The target is a WXG100 family type VII secretion target from Micromonospora.

Target sequence: MRPLDVDPEQLRLAAGGVQRAGERLEQQWQRLRATADGMGDIFGGDDVGGLIGASYQAAQQIAEQSITSVVAAFAGFGDGLAKMGTAYDEVESRNAALFDRFN

Starting minibinder sequence: SLQRRQVVDALRALQDAPRAQGGDSPTTKEQVRKLQEIVEAIERGDSSKAHRAIREAYDVFIKQGDKNIGYLLLYLIFLT

A model of the two together, with the target as the first chain:
Amino acid sequence: MRPLDVDPEQLRLAAGGVQRAGERLEQQWQRLRATADGMGDIFGGDDVGGLIGASYQAAQQIAEQSITSVVAAFAGFGDGLAKMGTAYDEVESRNAALFDRFN
Amino acid sequence: SLQRRQVVDALRALQDAPRAQGGDSPTTKEQVRKLQEIVEAIERGDSSKAHRAIREAYDVFIKQGDKNIGYLLLYLIFLT
């Protein structure tokens, strides 16, 4: 592995790929949640159905918090990759400018 | 059904995120494989196998430190 041979274009492509993956995940989970919400009380109104429905609502709240955290993590990772690509380009530009001043 | 297809679509999107982060690492390959096993069970209409596959995937993601993905998987039991 050659860490010093990082290609800024590949970092930006990877950043875009991660960002699109996070966006797609969020979109699919929002569609699934909307469908599940539209089903109404799928567990019935008796004592047993009411207990299952409460457990479902708790699981749904946990899932919503979890998807929010996952999407945020992918957005942050993609942003970090993009910032690394920008930082690398800035160093290369400075080095090129220094060479121009001496030649 | 619409619900079943949407669960499959969500699982396929969930596979894309580890691939984008980790590429060909053994951890990523195991995560993607376990997610794919759930998809295959759902597509066959085998709810018992789907629930077992979900639990196995949950254990993999928890062991590998991905608690939030694990919780998303457990939620799917209610929809499968």
């Amino acid at each position: 592995m050659r860490p010093l041979d990082v290609d800024p274009e590949q970092l930006r492509l990877a950043a875009g790929g991660v960002q699109r993956a996070g966006e797609r995940l969020e979109q699919q989970w929002q569609r699934l949640r909307a469908t599940a919400d539209g089903m109404g009380d799928i567990f019935g109104g008796d004592d047993v159905g009411g207990l299952i429905g409460a457990s479902y609502q708790a699981a749904q709240q946990i899932a919503e918090q979890s998807i929010t955290s996952v999407v945020a993590a992918f957005a942050g990772f993609g942003d970090g990759l993009a910032k690394m690509g920008t930082a690398y380009d800035e160093v290369e530009s400075r080095n090129a400018a220094l060479f121009d001043r001496f030649n | 059904s619409l619900q079943r297809r949407q669960v499959v679509d969500a699982l396929r999107a969930l596979q894309d995120a580890p691939r984008a982060q980790g590429g060909d690492s053994p951890t990523t390959k195991e995560q993607v494989r376990k997610l794919q096993e759930i998809v295959e069970a759902i597509e066959r209409g085998d709810s018992s196998k789907a629930h077992r596959a979900i639990r196995e995937a949950y254990d993999v993601f928890i062991k590998q430190g991905d608690k939030n993905i694990g919780y998303l998987l457990l939620y799917l039991i209610f929809l499968t």

Every structure here is computed, and every binding outcome is a prediction drawn from those structures, not a measurement.

## Candidate 1: L76->N

Q: With L76->N, would the binder be predicted to hold the target more firmly?

A: No, less firmly. Binder L76, in helix 4, rests against target W29, and with asparagine there no reliable bound arrangement emerges. A polar amide is probably a poor substitute for leucine beside that aromatic ring. The starting sequence remains the working design.

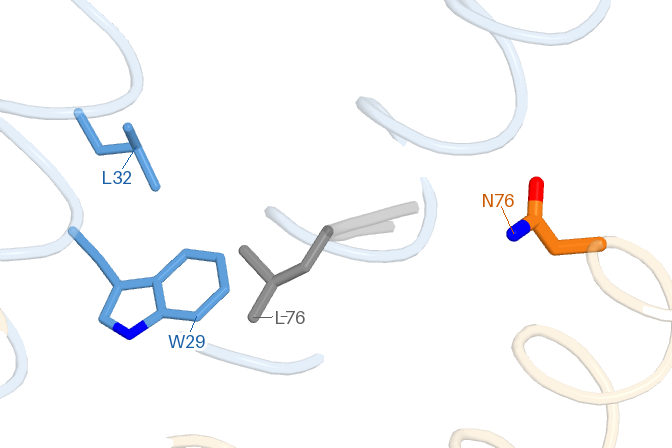
L76->N overlaid on the earlier pose, with the old side chain in gray, the new one in orange, and target W29 and L32 in blue. These views use one predicted model apiece and draw its polar contacts as dashes; only those that persist from model to model count as bonds in the text.

## Candidate 2: Q3->V/D9->H

Q: What is the expected binding outcome of Q3->V/D9->H, relative to the working design?

A: Likely much improved. In helix 1, valine keeps position 3's contact with target M39 and adds target T35, while histidine settles against target Q28, which aspartate only grazed. Binder L2 also gains target T35 and binder Q6 gains target L32, though binder A13 loses target R24. Closer packing along the helix may explain the result, but neither edit can be credited alone. Both are carried forward.

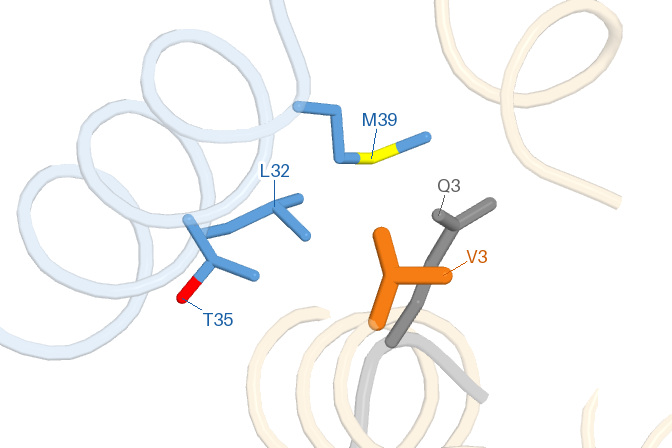
Q3->V beside target L32, T35 and M39.

## Candidate 3: A10->L

Q: Would A10->L be a gain or a loss for predicted binding?

A: A large loss. Binder A10, in helix 1, touches target W29, and the leucine variant cannot be placed on the target with confidence. The contacts do not reveal why the larger side chain fares badly in this particular sequence. The working design is unchanged.

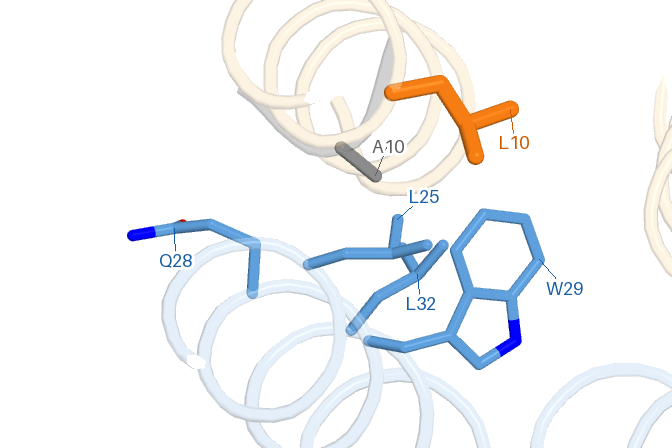
A10->L overlaid on the earlier pose, near target L25, Q28, W29 and L32.

## Candidate 4: L72->K/L79->S

Q: We need predicted binding at least as good as the working design's. Does L72->K/L79->S clear that bar?

A: No, it falls far short. In helix 4, binder L72 nestles among target W29, A63, S66 and I67, and binder L79 meets target L32. The variant yields no convincing complex. A charge in a largely nonpolar site and a small hydroxyl in place of leucine could each be costly, and their effects cannot be separated here. Both leucines stay.

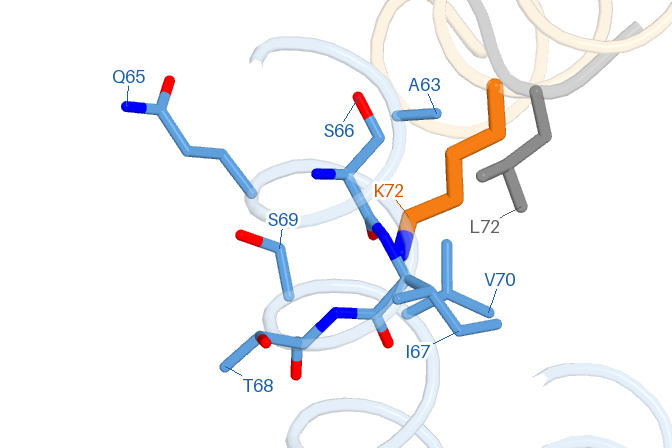
L72->K overlaid on the earlier pose, near target A63, S66, I67 and V70.

## Candidate 5: Q21->A

Q: How would you characterise the effect of Q21->A on modelled binding?

A: Favourable: modelled binding improves. Binder Q21, in helix 1, lies against target F74 and F77, and alanine keeps only the latter. Binder A13 trades target Q28 for R24, while binder D16 and A20 gain target A21 and G17, respectively. Removing a long polar side chain from this aromatic patch may let the helix seat better. The edit joins the working design.

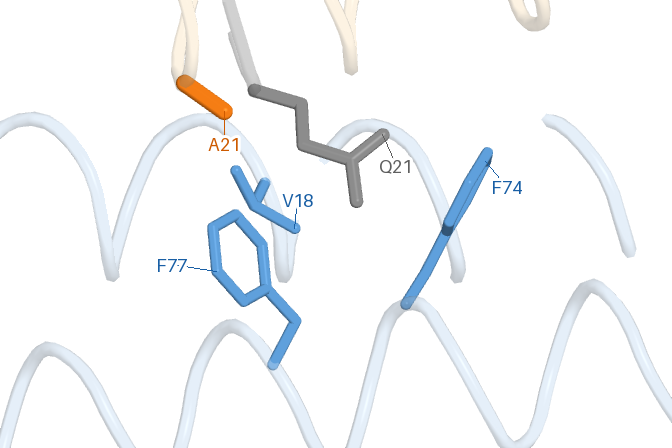
Q21->A beside target V18, F74 and F77.

## Candidate 6: H9->Y/D16->G

Q: Would the binder be expected to grip more firmly with H9->Y/D16->G?

A: No, far less firmly. In helix 1, binder H9 contacts target Q28, and binder D16 touches target A21 and forms a salt bridge with target R24. After the edits, the binder's placement is uncertain. Glycine removes the charge and tends to loosen helices, while tyrosine adds bulk, so either could be responsible. Neither is kept.

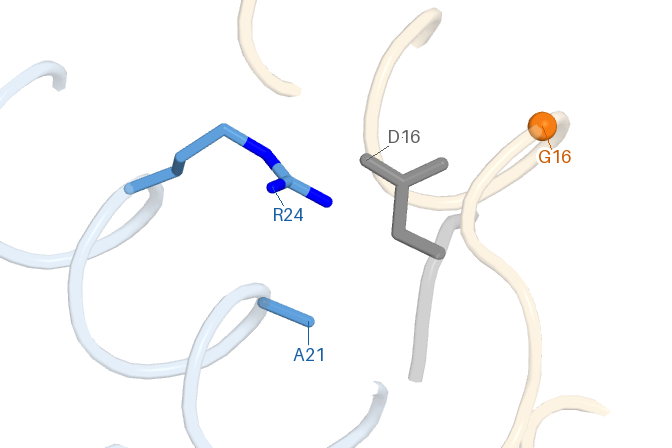
D16->G overlaid on the earlier pose, near target A21 and R24.

## Candidate 7: Q6->Y

Q: How should we expect Q6->Y to bind, compared with the working design?

A: Likely much worse. Binder Q6, in helix 1, fits against target L32 and T35 and hydrogen-bonds to that threonine. Tyrosine gives no dependable complex, perhaps because its rigid ring cannot reproduce the fit and bonding geometry of the flexible glutamine. Glutamine stays.

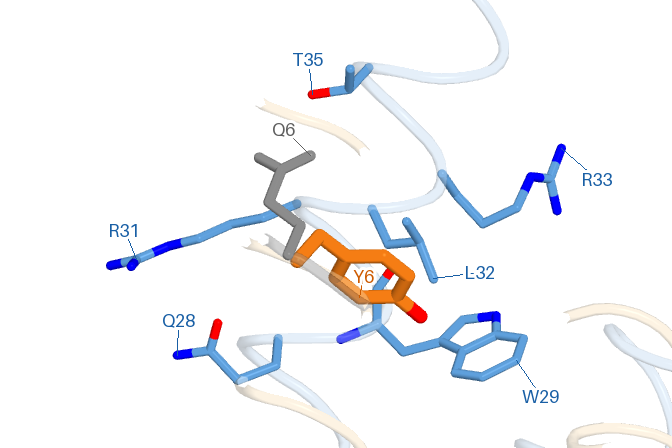
Q6->Y overlaid on the earlier pose, near target Q28, R31, L32 and T35.

## Candidate 8: L72->A

Q: Is L72->A a predicted gain or loss for binding?

A: A large loss. Binder L72 reaches from helix 4 to target W29, A63, S66 and I67, and trimming it to a methyl group leaves no well-defined binding mode. Since alanine introduces no charge, the result suggests that leucine's nonpolar bulk itself matters. The edit is dropped.

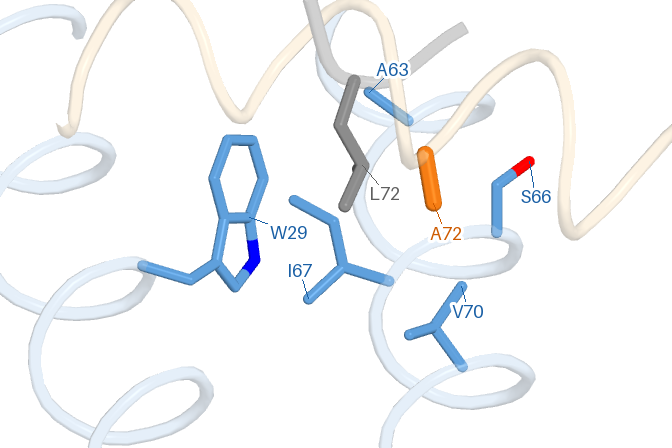
L72->A among target W29, A63, S66, I67 and V70.

## Candidate 9: A10->L

Q: Made on the present working design, does A10->L at least match its predicted binding?

A: Yes, and surpasses it. Binder A10 now only skims target L25, Q28 and W29, whereas leucine presses against the last two, plausibly filling spare room. Binder A21 gains target F74, and binder Y75 adds a hydrogen bond to target Q60. In exchange, binder D16 and A20 lose target A21 and G17, and binder N68 loses its hydrogen bond to target S66.

The same edit did badly in candidate 3, before Q3->V, D9->H and Q21->A were present, so its value appears to depend on the rest of helix 1. This time it is carried forward.

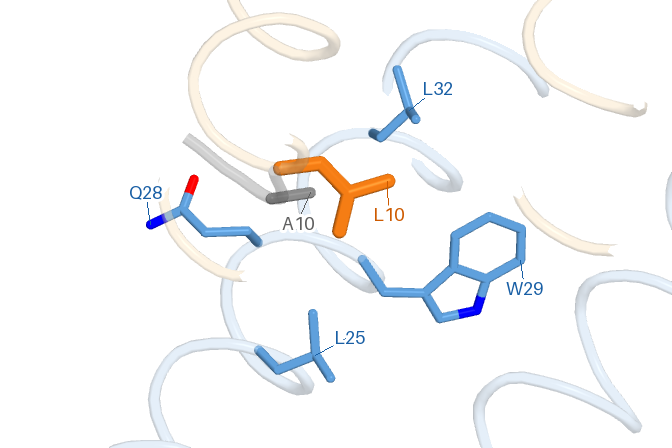
A10->L beside target L25, Q28, W29 and L32.

## Candidate 10: I69->V/L79->K

Q: What effect does I69->V/L79->K have on computed binding?

A: A very unfavourable one. In helix 4, binder I69 hardly reaches target V70, while binder L79 leans on target L32. The variant finds no trustworthy position on the target. Lysine's charge beside a nonpolar residue is a chemical suspect, though this pair alone cannot assign blame. Neither edit is adopted.

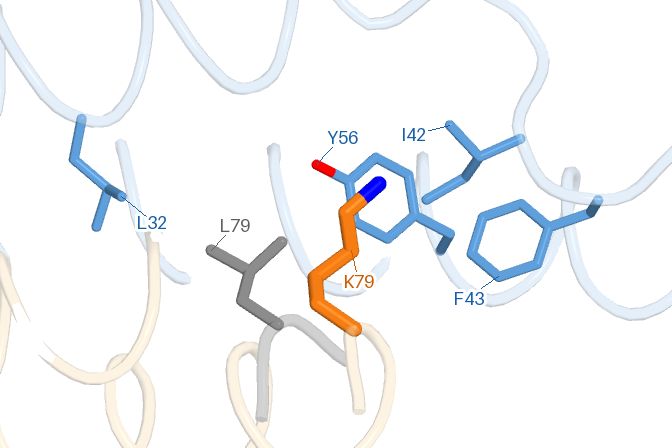
L79->K overlaid on the earlier pose, near target L32, I42, F43 and Y56.

## Candidate 11: N68->D/L72->H

Q: Given N68->D/L72->H, would the modelled binder hold on more firmly?

A: No, much less firmly. In helix 4, binder N68 contacts target S66, and binder L72 now sits against target W29 and I67. No credible complex is predicted after the edits. A polar histidine at 72 would fit the earlier losses on replacing that leucine, but the new charge at 68 may contribute. The working design stands.

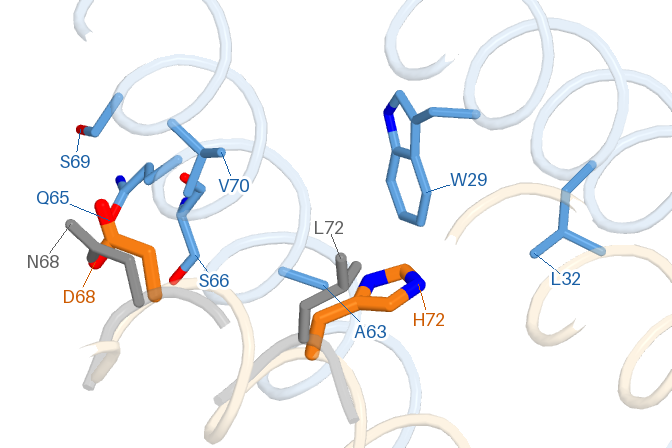
N68->D/L72->H overlaid on the earlier pose, near target W29, A63, S66 and S69.

## Candidate 12: Q6->Y

Q: With binder L10 now in place, what is the expected outcome of Q6->Y?

A: Binding is likely to be severely impaired. Binder Q6 still contacts target L32 and hydrogen-bonds to target T35, and tyrosine again leaves the complex unresolved. The edit one helical turn away does not rescue it, which supports a need for glutamine's shape or bonding. Q6 is retained.

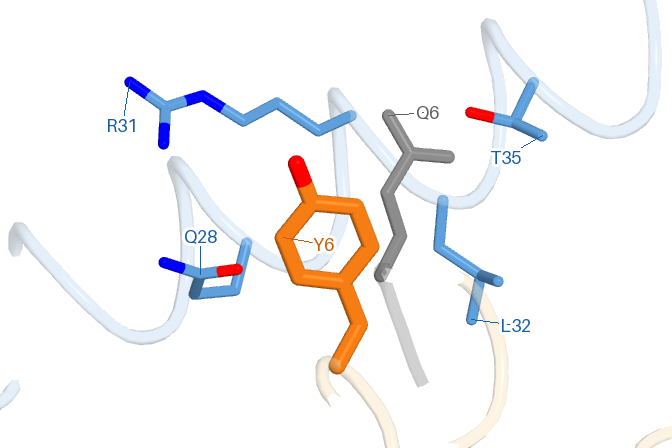
Q6->Y beside target Q28, R31, L32 and T35.

## Candidate 13: A21->V

Q: Would the binder edit A21->V bring a gain or a loss in predicted binding?

A: Neither one. Valine touches target F74 and F77 from helix 1, just as alanine does. The aromatic patch seems to accept either small nonpolar side chain, with no clear reward for the extra methyl groups. The working design keeps alanine.

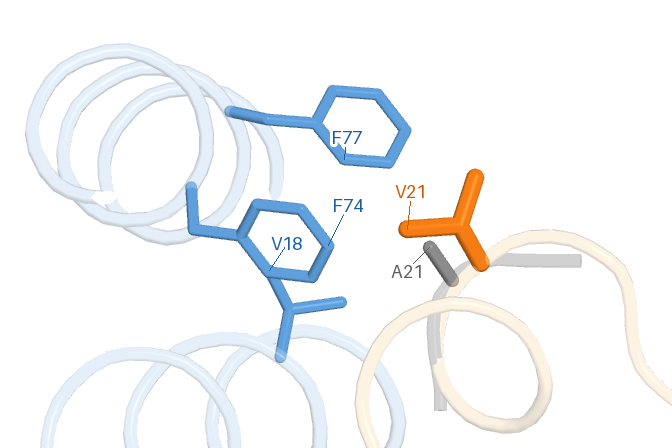
A21->V beside target V18, F74 and F77.

## Candidate 14: I69->V

Q: Does I69->V alone meet the bar set by the working design's predicted binding?

A: Yes, it roughly matches it. Isoleucine and valine both merely brush target V70 from helix 4, so there is probably little to lose. This points to L79->K as the likely source of the loss in candidate 10. With no advantage to valine, isoleucine stays.

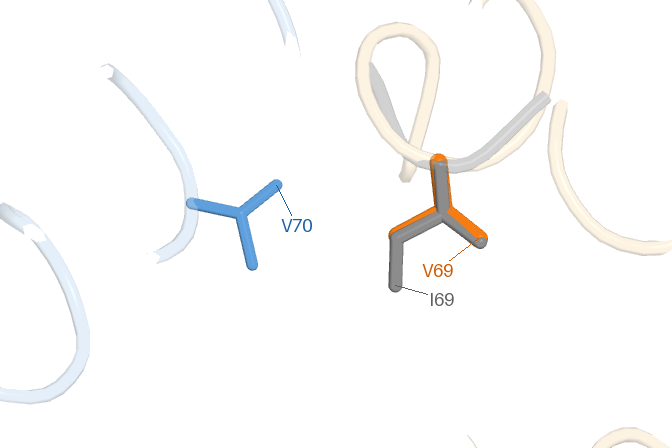
I69->V beside target V70.

## Candidate 15: Y75->Q

Q: How does Y75->Q affect modelled binding?

A: Unfavourably: it suffers greatly. Binder Y75, in helix 4, spans target W29, Y56, A59, Q60 and A63, with hydrogen bonds to target Y56 and Q60. The glutamine variant cannot be docked with any certainty. Its amide can form hydrogen bonds but presumably cannot replace the ring's broad surface. Tyrosine is kept.

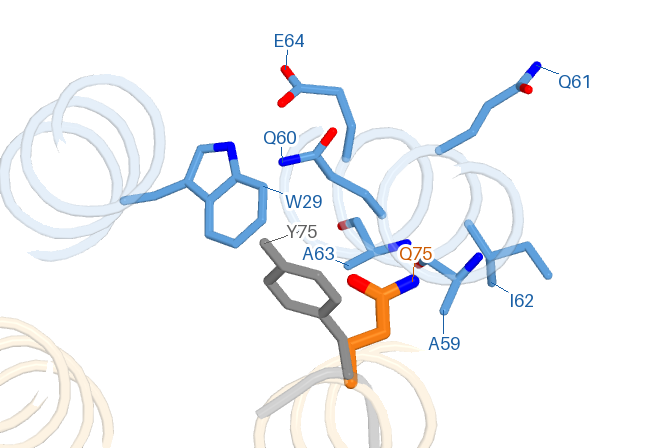
Y75->Q overlaid on the earlier pose, near target W29, A59, Q60 and A63.

## Candidate 16: P18->L

Q: With P18->L, is a firmer hold on the target predicted?

A: Yes, a firmer one. Binder P18, in helix 1, scarcely meets target F74, whereas leucine lies against it. Binder L10, A17 and I69 gain target L25, A21 and V70, respectively, although binder D16 loses its salt bridge to target R24. Leucine may help both by covering the aromatic ring and by relieving proline's strain on the helix. It enters the working design.

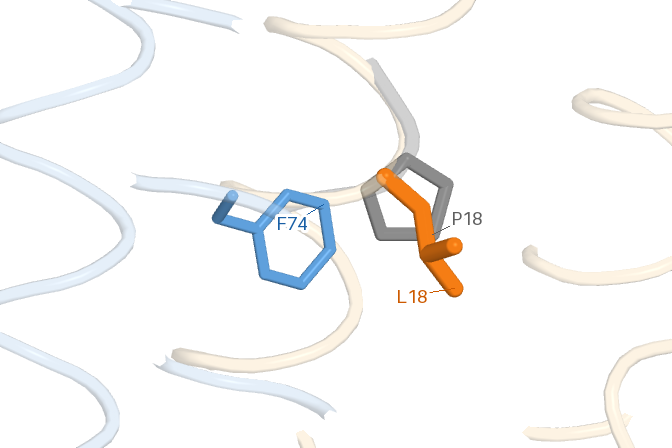
P18->L beside target F74.

## Candidate 17: A17->Y

Q: What binding outcome should we expect from A17->Y, against the working design?

A: Likely impaired. Binder A17, in helix 1, touches target A21 and F74. Tyrosine keeps both, adds target G22, L25 and V70, and hydrogen-bonds to the backbone of that valine. However, binder L18, A21 and I69 lose target F74, F77 and V70, respectively. The ring may make its own contacts by propping its neighbours away. Alanine stays.

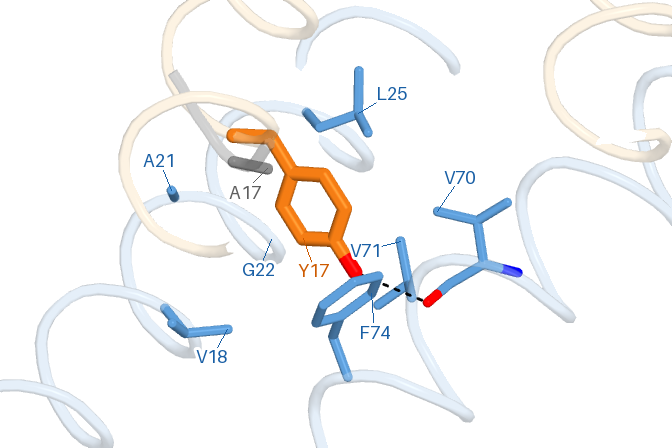
A17->Y among target A21, G22, L25, V70 and F74.

## Candidate 18: D16->L

Q: Is D16->L a gain or a loss for computed binding?

A: Neither. Binder D16, in helix 1, has already lost its salt bridge, and both aspartate and leucine make only glancing contact with target A21. The charge appears dispensable in this design, although that does not settle what glycine did in candidate 6. The edit is not carried forward.

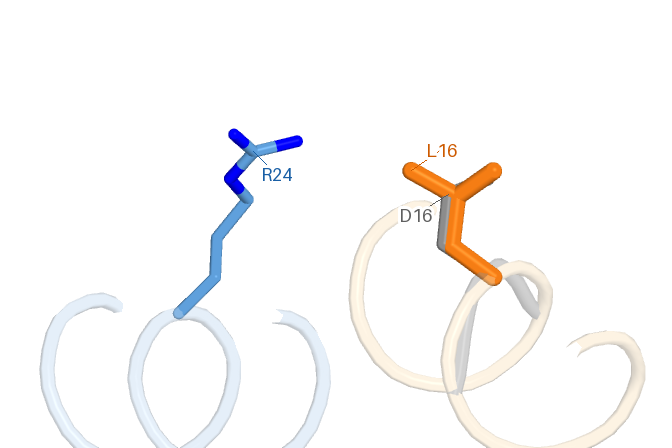
D16->L beside target R24.

## What the target wants

The best design overall carries Q3->V/D9->H/A10->L/P18->L/Q21->A. It is predicted to bind far better than the start, with a confidently modelled interface.

Final sequence: SLVRRQVVHLLRALQDALRAAGGDSPTTKEQVRKLQEIVEAIERGDSSKAHRAIREAYDVFIKQGDKNIGYLLLYLIFLT

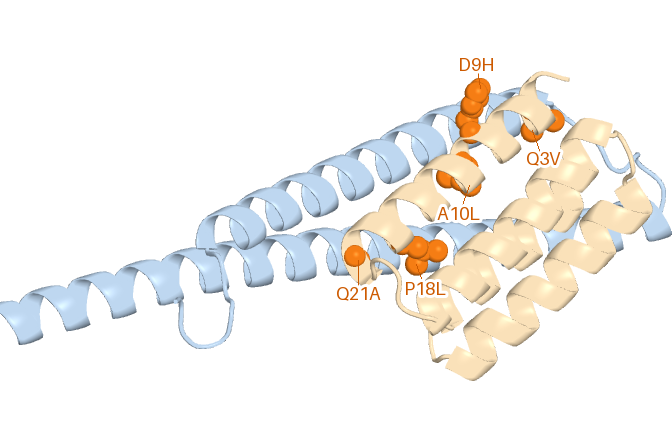
The whole final complex, with the target in pale blue, the binder in pale orange, and side chains that differ from the start as orange spheres.

The predictions favour a largely nonpolar face built from binder helices 1 and 4. On helix 4, they favour leucine at 72 against target W29 and I67, and tyrosine at 75, which covers target W29 and hydrogen-bonds to target Y56 and Q60. Leucine is also preferred at 76 and probably at 79, although 79 is edited only in pairs. Smaller, more polar or charged replacements at these positions all accompany predicted losses.

On helix 1, the predictions favour glutamine over tyrosine at 6, where it bonds to target T35, and valine at 3 together with histidine at 9. Leucine at 10 helps against target Q28 and W29, but only with the earlier helix 1 edits in place. Around target F74 and F77, they favour alanine at binder position 17, leucine at 18, and alanine or valine at 21. Binder positions 16 and 69 tolerate leucine and valine, respectively. Added bulk seems to pay where it fills a gap, and is best avoided where, like tyrosine at 17, it costs neighbouring residues their contacts.